The binder in this study covered a strongly acidic surface of DddW, a bacterial dimethylsulfoniopropionate lyase. The patch took in a loop rich in aspartate and glutamate near the start of the chain, a smaller piece of loop further along, and a short helix with its flanking loops near the end.

The target sequence: MLEATIRREADQDWEDRDDPEAEAETGVRWKLLITGERTPSAELTMGIAEIAPGATLGLHHHAQAETYYITAGTGRMTIDGVESKIGPGSAIYIPPNAQHTATCDSATPLEFIFTFPCDSFDEVIYHYNE

The starting design, a helical minibinder of 74 residues: NFLTEKQQEKLKEMMEAILEVYKRYKKALKKIKKNGGSSKKALKKLRKLYKKLFRMAKRFKMRYEYDMEEAANQ

In silico complex, binder last:
Amino acid sequence: MLEATIRREADQDWEDRDDPEAEAETGVRWKLLITGERTPSAELTMGIAEIAPGATLGLHHHAQAETYYITAGTGRMTIDGVESKIGPGSAIYIPPNAQHTATCDSATPLEFIFTFPCDSFDEVIYHYNE
Amino acid sequence: NFLTEKQQEKLKEMMEAILEVYKRYKKALKKIKKNGGSSKKALKKLRKLYKKLFRMAKRFKMRYEYDMEEAANQ
């Protein structure tokens, strides 16, 4: 059943990469806001992410296209080998299966909204280059 | 009885994702057995993978049953 849904960021728990083999990506965490396994929604998945100062979201890819919208902090992002500066107001489109990584270079966290054109975050399988 | 190509492709994509998470679950379980026991951290991660598999399987089953019911009512 699909229904109109309003959620507050403050009401959600922080999550992080829960890979038994990974010791990398300390300082990367997110909150899921709209996702089909928790909300009565489909076709769109949305959350927010935070990368701590000096931390890096490791190089990875997934089948789904993705967007970021940067709300705070600054950093650098590399998509399929092309590096760019990012900061508040940056809108970023990541094509399907594109290799991407992001680093926070500001004294405060790099914060952004992320979206996927899919029903549930569970469907997004991360493939890290580790 | 006859799912559309779009329905079949969606179900295939969901199953492929389930199989990848299952592969990761088995790998984590094997590592725990190899270490002659388990850490609280490793067991917590294993439980998270299991819970994820359960959610994904449930969503697959619901989608499959819905699609099959639609096909039967045509």

All structures and binding effects described here were computed, and none was measured. A script chose the mutations, making each candidate from the best design so far, called the parent.

## Candidate 1: Lys41 and Lys52

With arginine in place of both Lys41 and Lys52, on the binder's second helix, computed binding went up. Lys41 had made no steady contact, whereas Arg41 formed a salt bridge with the target's Asp18, hydrogen bonded to the backbone of Asp19 and rested against Ala22. Lys52 had simply leaned on the target's Asp122. Arg52 kept that contact and added a salt bridge to it, plus hydrogen bonds to the backbone of Asp122 and Val124.

Arginine carries the same charge as lysine, but its broad, flat tip can donate hydrogen bonds in several directions, which probably suited these oxygen-rich sites. Either mutation could have supplied the gain, and both were carried forward.

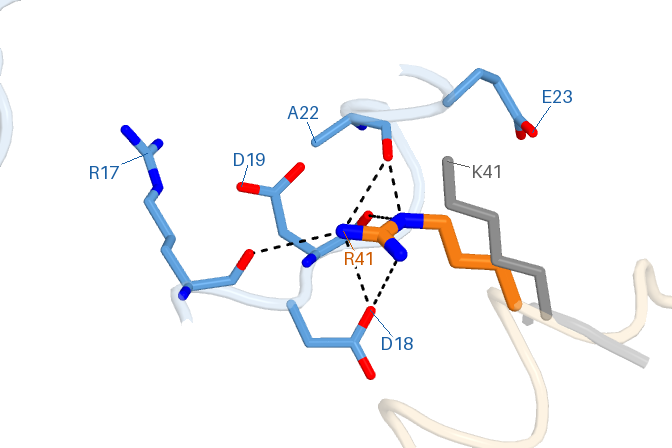
Arginine (orange) in place of the binder's Lys41 (gray), with target residues including Asp18, Asp19 and Ala22 in blue. These views use one predicted model apiece and draw its polar contacts as dashes; the text goes by what most predictions agree on, which may be fewer bonds.

## Candidate 2: Arg24 and Lys48

Alanine in place of both Arg24 and Lys48 sent computed binding sharply down. From the first helix, Arg24 had hydrogen bonded to the target's His127 and the backbone of Tyr126. From the second, Lys48 had paired with the target's Asp16 and lain against Asp18. Neither short alanine kept a steady contact, and the binder's Lys45 also lost touch with the target's Pro20. This candidate alone could not show which loss mattered more.

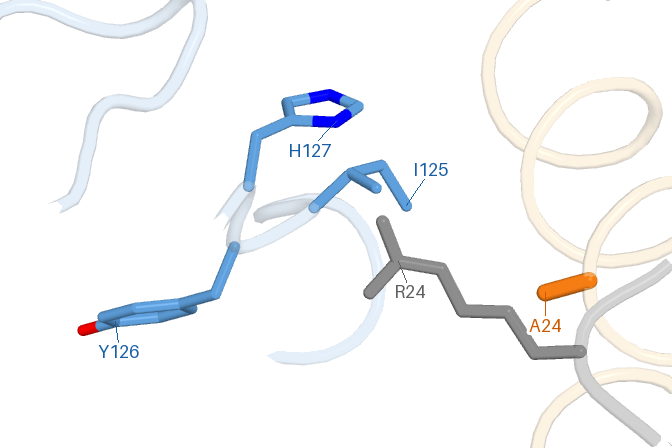
Alanine in place of the binder's Arg24, with the target's Ile125, Tyr126 and His127.

## Candidate 3: Arg41

Alanine in place of Arg41 left computed binding about level, and the parent was retained. The arginine's contacts with the target's Asp18, Asp19 and Ala22 disappeared. Elsewhere, the binder's Leu49 settled against Asp18, and its Arg55 came near the like-charged target residue Arg38.

A well-connected side chain can evidently be dispensable. The result suggested that Arg52 had provided most of the earlier gain.

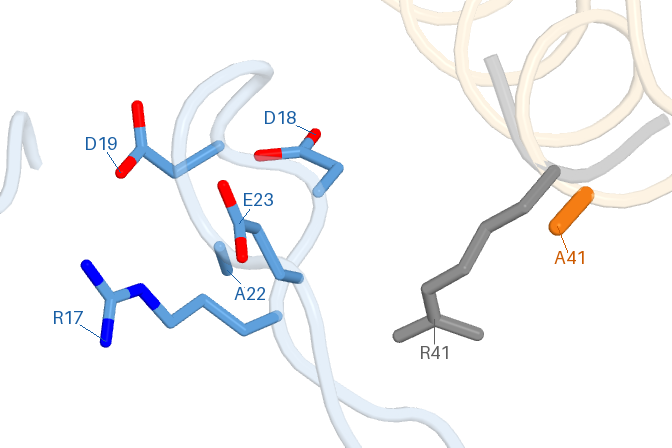
Alanine in place of the binder's Arg41, with the target's Asp18, Asp19 and Ala22.

## Candidate 4: Arg24

The modelled interface deteriorated severely with leucine in place of Arg24. The binder could no longer be placed reliably on the target, so there were no new contacts to interpret. Leucine's hydrocarbon side chain cannot make the hydrogen bonds that arginine had offered to the target's Tyr126 and His127, a likely reason for the drop.

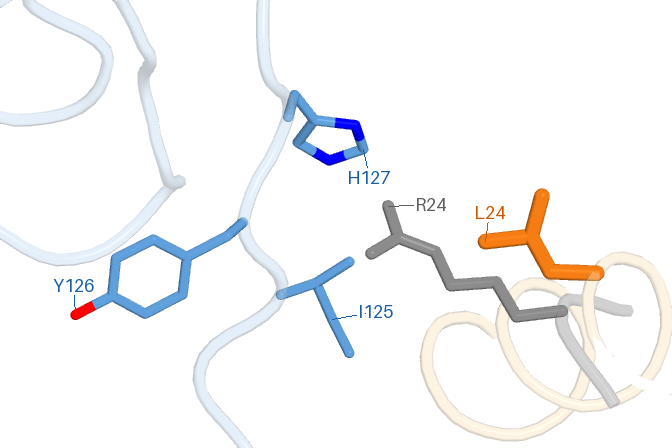
Leucine in place of the binder's Arg24, overlaid on the parent's pose, with the target's Ile125, Tyr126 and His127.

## Candidate 5: Ala42 and Met56

This candidate had methionine in place of Ala42 and valine in place of Met56, both on the second helix, and computed binding went down. Position 42 only grazed the target's Pro20 before and after, while Val56 sat against the target's Asp122 as methionine had. The binder's Lys31 gained bonds to the target's Glu23 and the backbone of Pro20, and its Lys45 lost contact with Pro20.

These shifts did not clearly explain the decline. One possibility is that valine, which branches close to the backbone, suited the helix less well.

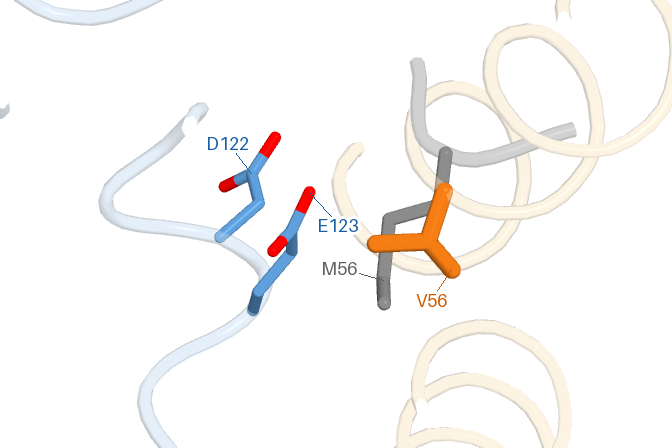
Valine in place of the binder's Met56, with the target's Asp122 and Glu123.

## Candidate 6: Lys45 and Arg55

Asparagine in place of Lys45, together with serine in place of Arg55, made the modelled interface deteriorate. On the second helix, Lys45 had stretched along the target's Asp18, Asp19 and Pro20. Asn45 touched Asp18 and hydrogen bonded to the backbone of Asp19. Arg55 had rested on the target's Glu37 and formed a salt bridge with Asp122, whereas serine managed only a hydrogen bond to Asp122.

The binder's Arg52 lost its own salt bridge to Asp122, and new contacts from its Lys27 and Lys31 did not make up the difference. Removing positive charge opposite such an acidic surface was a plausible cause.

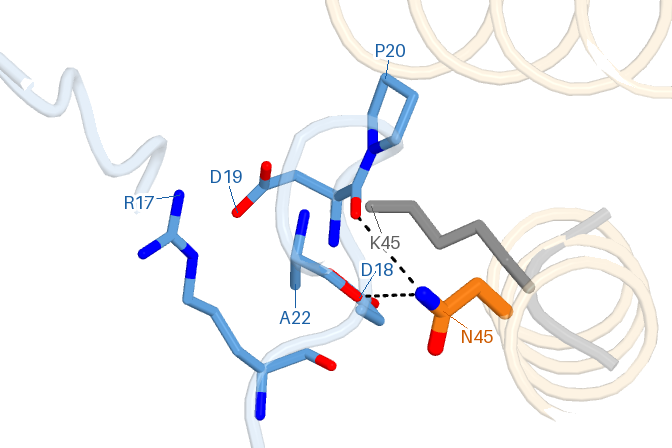
Asparagine in place of the binder's Lys45, with the target's Asp18, Asp19 and Pro20.

## Candidate 7: Lys44

Computed binding hardly moved with arginine in place of Lys44, and the mutation was not kept. This second-helix lysine had only brushed the target's Asp18, and arginine found no lasting partner. Exchanging lysine for arginine seemed to offer little where the new tip had nothing to hold.

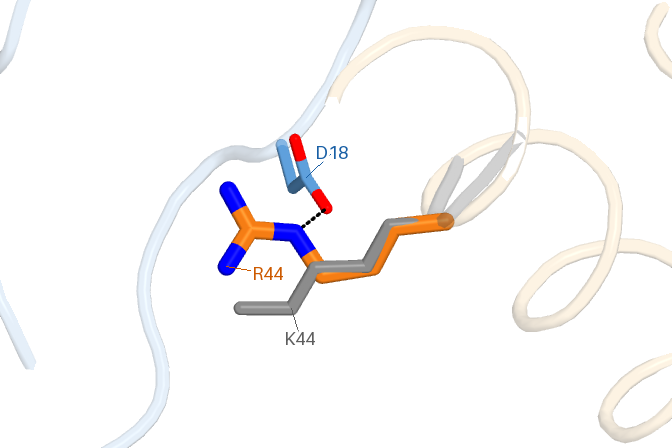
Arginine in place of the binder's Lys44, with the target's Asp18.

## Candidate 8: Arg24

With methionine in place of Arg24, computed binding went down steeply, and the prediction gave no dependable arrangement of the two proteins. Methionine is long and flexible, much like arginine's stalk, but lacks the charged tip. Reach alone apparently could not replace the hydrogen bonds to the target's Tyr126 and His127.

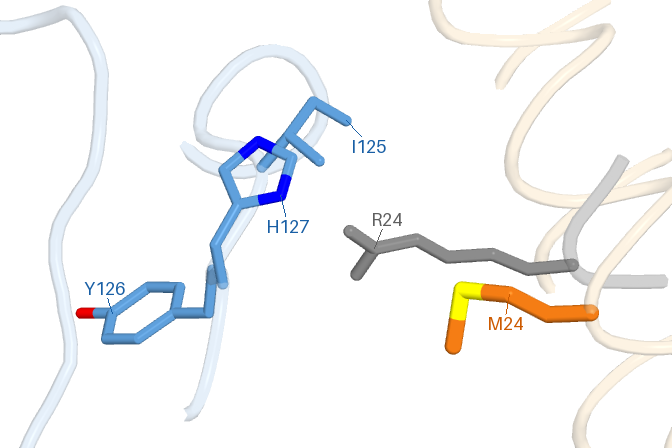
Methionine in place of the binder's Arg24, superimposed on the parent's pose, with the target's Ile125, Tyr126 and His127.

## Candidate 9: Arg24 and Arg59

Leucine in place of Arg24 was combined with serine in place of Arg59, and the modelled interface deteriorated greatly. In the parent, Arg59 on the second helix had lain against the target's Gly36 and Glu37 and hydrogen bonded to the glycine's backbone. The candidate's position on the target was too uncertain to say what serine did. Since Leu24 alone had caused a similar collapse, little could be learned about position 59.

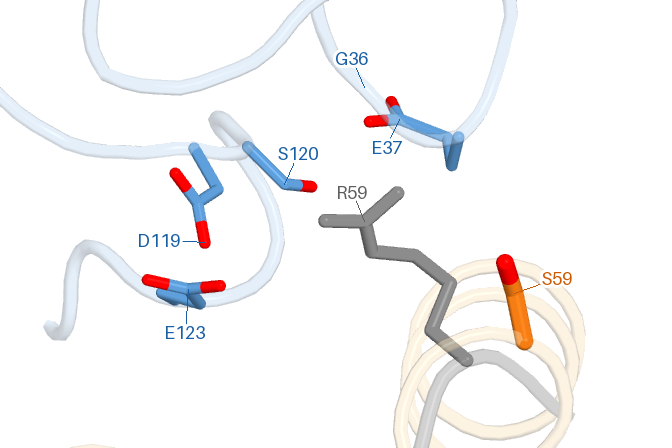
Serine in place of the binder's Arg59, overlaid on the parent's pose, with the target's Gly36, Glu37 and Asp119.

## Candidate 10: Arg41 and Arg52

Lysine in place of Arg41 and histidine in place of Arg52 brought computed binding a long way down. Lys41 gave up the arginine's contacts and touched the target's Glu23 instead. His52 still met the target's Asp122 and bonded to its backbone, but lost the salt bridge and the hydrogen bond to Val124. The binder's Met56 also came away from Asp122, while its Glu20 gained contact with the target's His127.

Histidine is shorter than arginine and usually uncharged. Because position 41 had tolerated alanine, His52 was the likelier cause, although it was not tested alone.

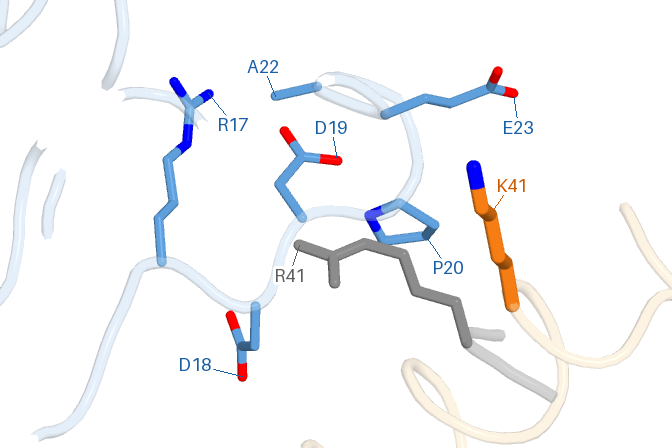
Lysine in place of the binder's Arg41, with the target's Asp18, Asp19, Ala22 and Glu23.

## Candidate 11: Lys10 and Arg59

With arginine in place of Lys10 and leucine in place of Arg59, the modelled interface held about steady, so the parent stayed. On the first helix, Arg10 preserved lysine's salt bridges to the target's Asp119 and Glu123. Leu59 lost the backbone hydrogen bond but still rested on the target's Gly36 and Glu37, and the binder's Ala17 and Met56 picked up contact with Glu123. The hydrogen bond from position 59 appeared expendable, at least in this pairing.

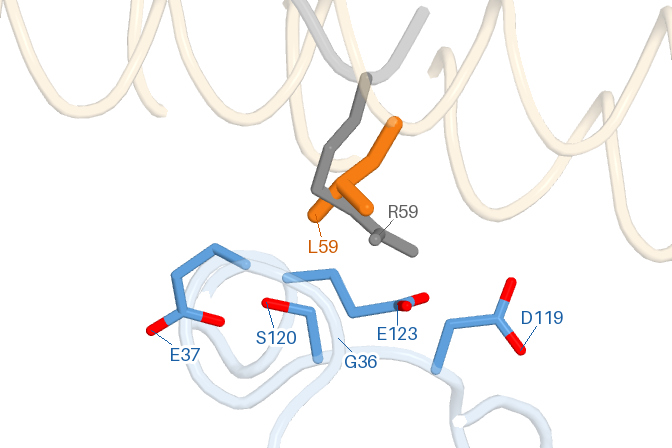
Leucine in place of the binder's Arg59, with the target's Gly36, Glu37 and Asp119.

## Candidate 12: Arg24

Alanine in place of Arg24, this time alone, drove computed binding far down. The hydrogen bonds to the target's Tyr126 and His127 vanished, and alanine made no stable contact of its own. This mutation was therefore enough to produce a large loss like that of candidate 2, leaving the value of the binder's Lys48 unresolved.

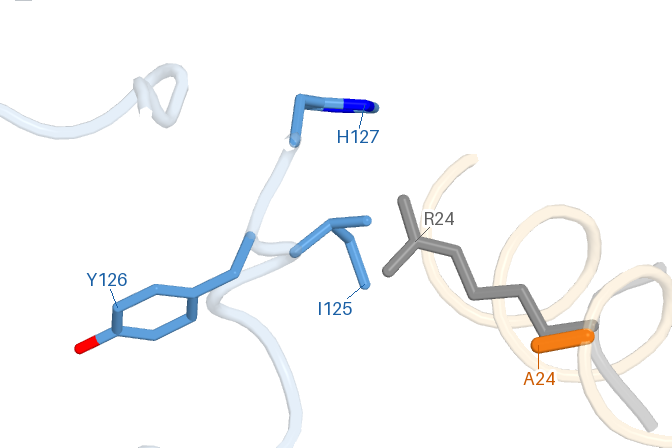
Alanine in place of the binder's Arg24, shown with target residues Ile125, Tyr126 and His127.

## Candidate 13: Lys10 and Arg24

Arginine in place of Lys10 came with tryptophan in place of Arg24, and the modelled interface deteriorated badly. No trustworthy placement of the binder emerged. Arg10 had been tolerated in candidate 11, which pointed toward the tryptophan. Its ring can donate a hydrogen bond, but it is bulky, rigid and neutral, and probably could not reproduce arginine's approach to the target's Tyr126 and His127.

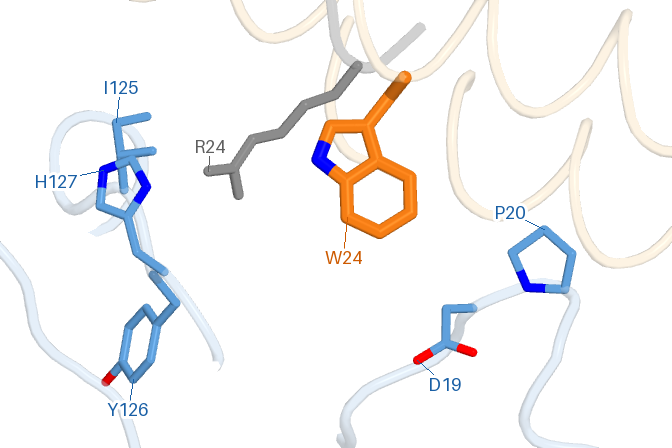
Tryptophan in place of the binder's Arg24, laid over the parent's pose, with the target's Asp19, Pro20, Tyr126 and His127.

## Candidate 14: Lys45

Tryptophan in place of Lys45 improved the modelled interface, and this candidate became the parent. Trp45 lay against the same target residues as lysine had: Asp18, Asp19 and Pro20. One helical turn away, the binder's Arg41 gained a hydrogen bond to the backbone of Pro20 and contact with the target's Ala24.

Lys45 had formed no salt bridge despite its acidic neighbours, so its role may have been mainly to cover surface. A broad aromatic ring could do that better, particularly against proline, whereas the small asparagine tried earlier had missed Pro20.

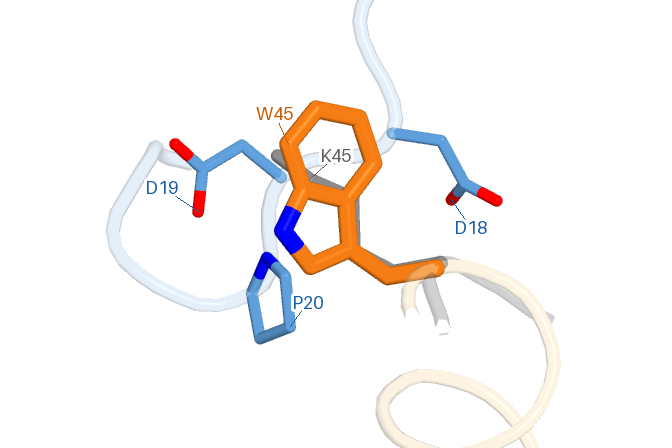
Tryptophan in place of the binder's Lys45, with the target's Asp18, Asp19 and Pro20.

## Candidate 15: Lys10 and Arg52

When the new parent received serine in place of Lys10 and glutamine in place of Arg52, computed binding went down. Serine lost the salt bridges to the target's Asp119 and Glu123. Gln52 kept the contact and backbone bond with the target's Asp122 but no longer bonded to Val124. The binder's Arg41 also lost part of its hold on the acidic loop, although its Glu20 and Arg59 gained contacts with the target's His127 and Asp119, respectively.

Both mutations removed positive charge near the target's short acidic helix, and either could have contributed.

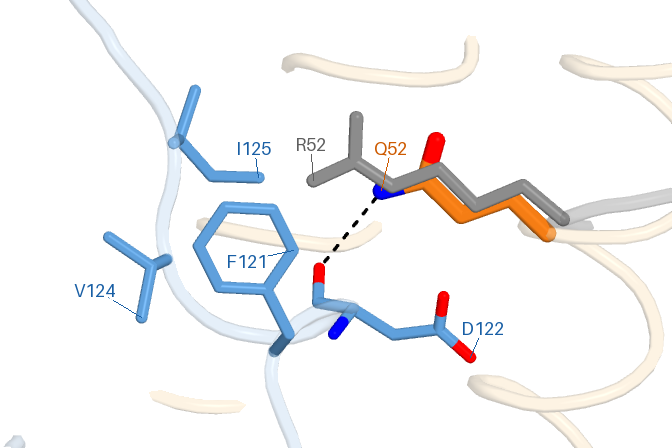
Glutamine in place of the binder's Arg52, with the target's Phe121, Asp122, Val124 and Ile125.

## Candidate 16: Lys31 and Arg41

With glutamine in place of Lys31 and methionine in place of Arg41, computed binding went down heavily, and the binder's placement became uncertain. In the parent, Lys31 on the first helix had formed a salt bridge with the target's Glu21. Arg41 had paired with the target's Asp18 and bonded to the backbone of Asp19, Pro20 and Ala22.

Neutralising both may have loosened the grip on this loop. Arg41 had been dispensable earlier, so the loss could reflect Lys31, a larger role for Arg41 beside Trp45, or a poor fit for methionine.

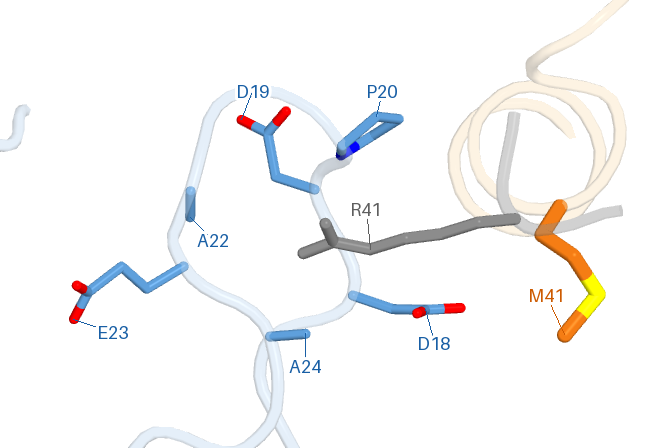
Methionine in place of the binder's Arg41, overlaid on the parent's pose, with the target's Asp18, Asp19, Pro20, Ala22 and Ala24.

## What the predictions favored

The best design was candidate 14, with arginine in place of Lys41 and Lys52 and tryptophan in place of Lys45. Its computed binding was far above that of the starting design, and its interface was predicted with confidence.

Its sequence: NFLTEKQQEKLKEMMEAILEVYKRYKKALKKIKKNGGSSKRALKWLRKLYKRLFRMAKRFKMRYEYDMEEAANQ

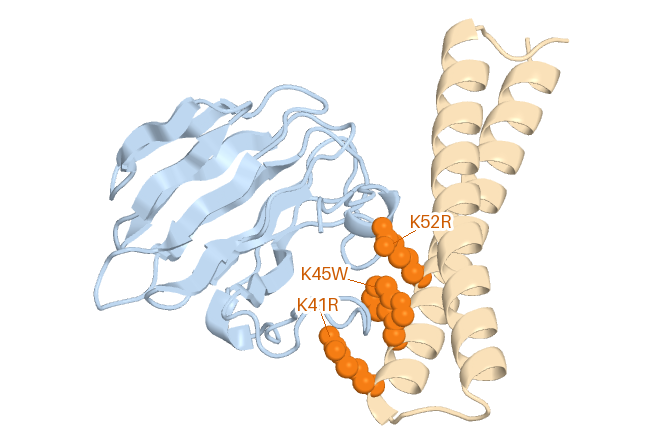
The whole final complex, with the target in pale blue, the binder in pale orange and the side chains that differ from the start as orange spheres.

The predictions favored a positively charged binder face that engaged the target's backbone as well as its acidic side chains. The clearest requirement was arginine at binder position 24, bonding to the target's Tyr126 and His127. Arginine also appeared preferable at position 52, where it reached the backbone of the target's Asp122 and Val124, though that evidence came from paired mutations. At position 45, the predictions preferred tryptophan's broad ring to lysine against the target's Asp18 to Pro20.

Binder positions 10, 31, 41 and 55 seemed best left long and positively charged, with the caution that their losses were costly only in tested pairs, and position 41 accepted alanine before Trp45 arrived. There was room for arginine at positions 10 and 44 and for leucine at 59. The changes to avoid, by these predictions, were small or hydrophobic residues at position 24 above all, followed by combinations that shortened Arg52 or stripped positive charge from opposite the target's acidic loop and helix.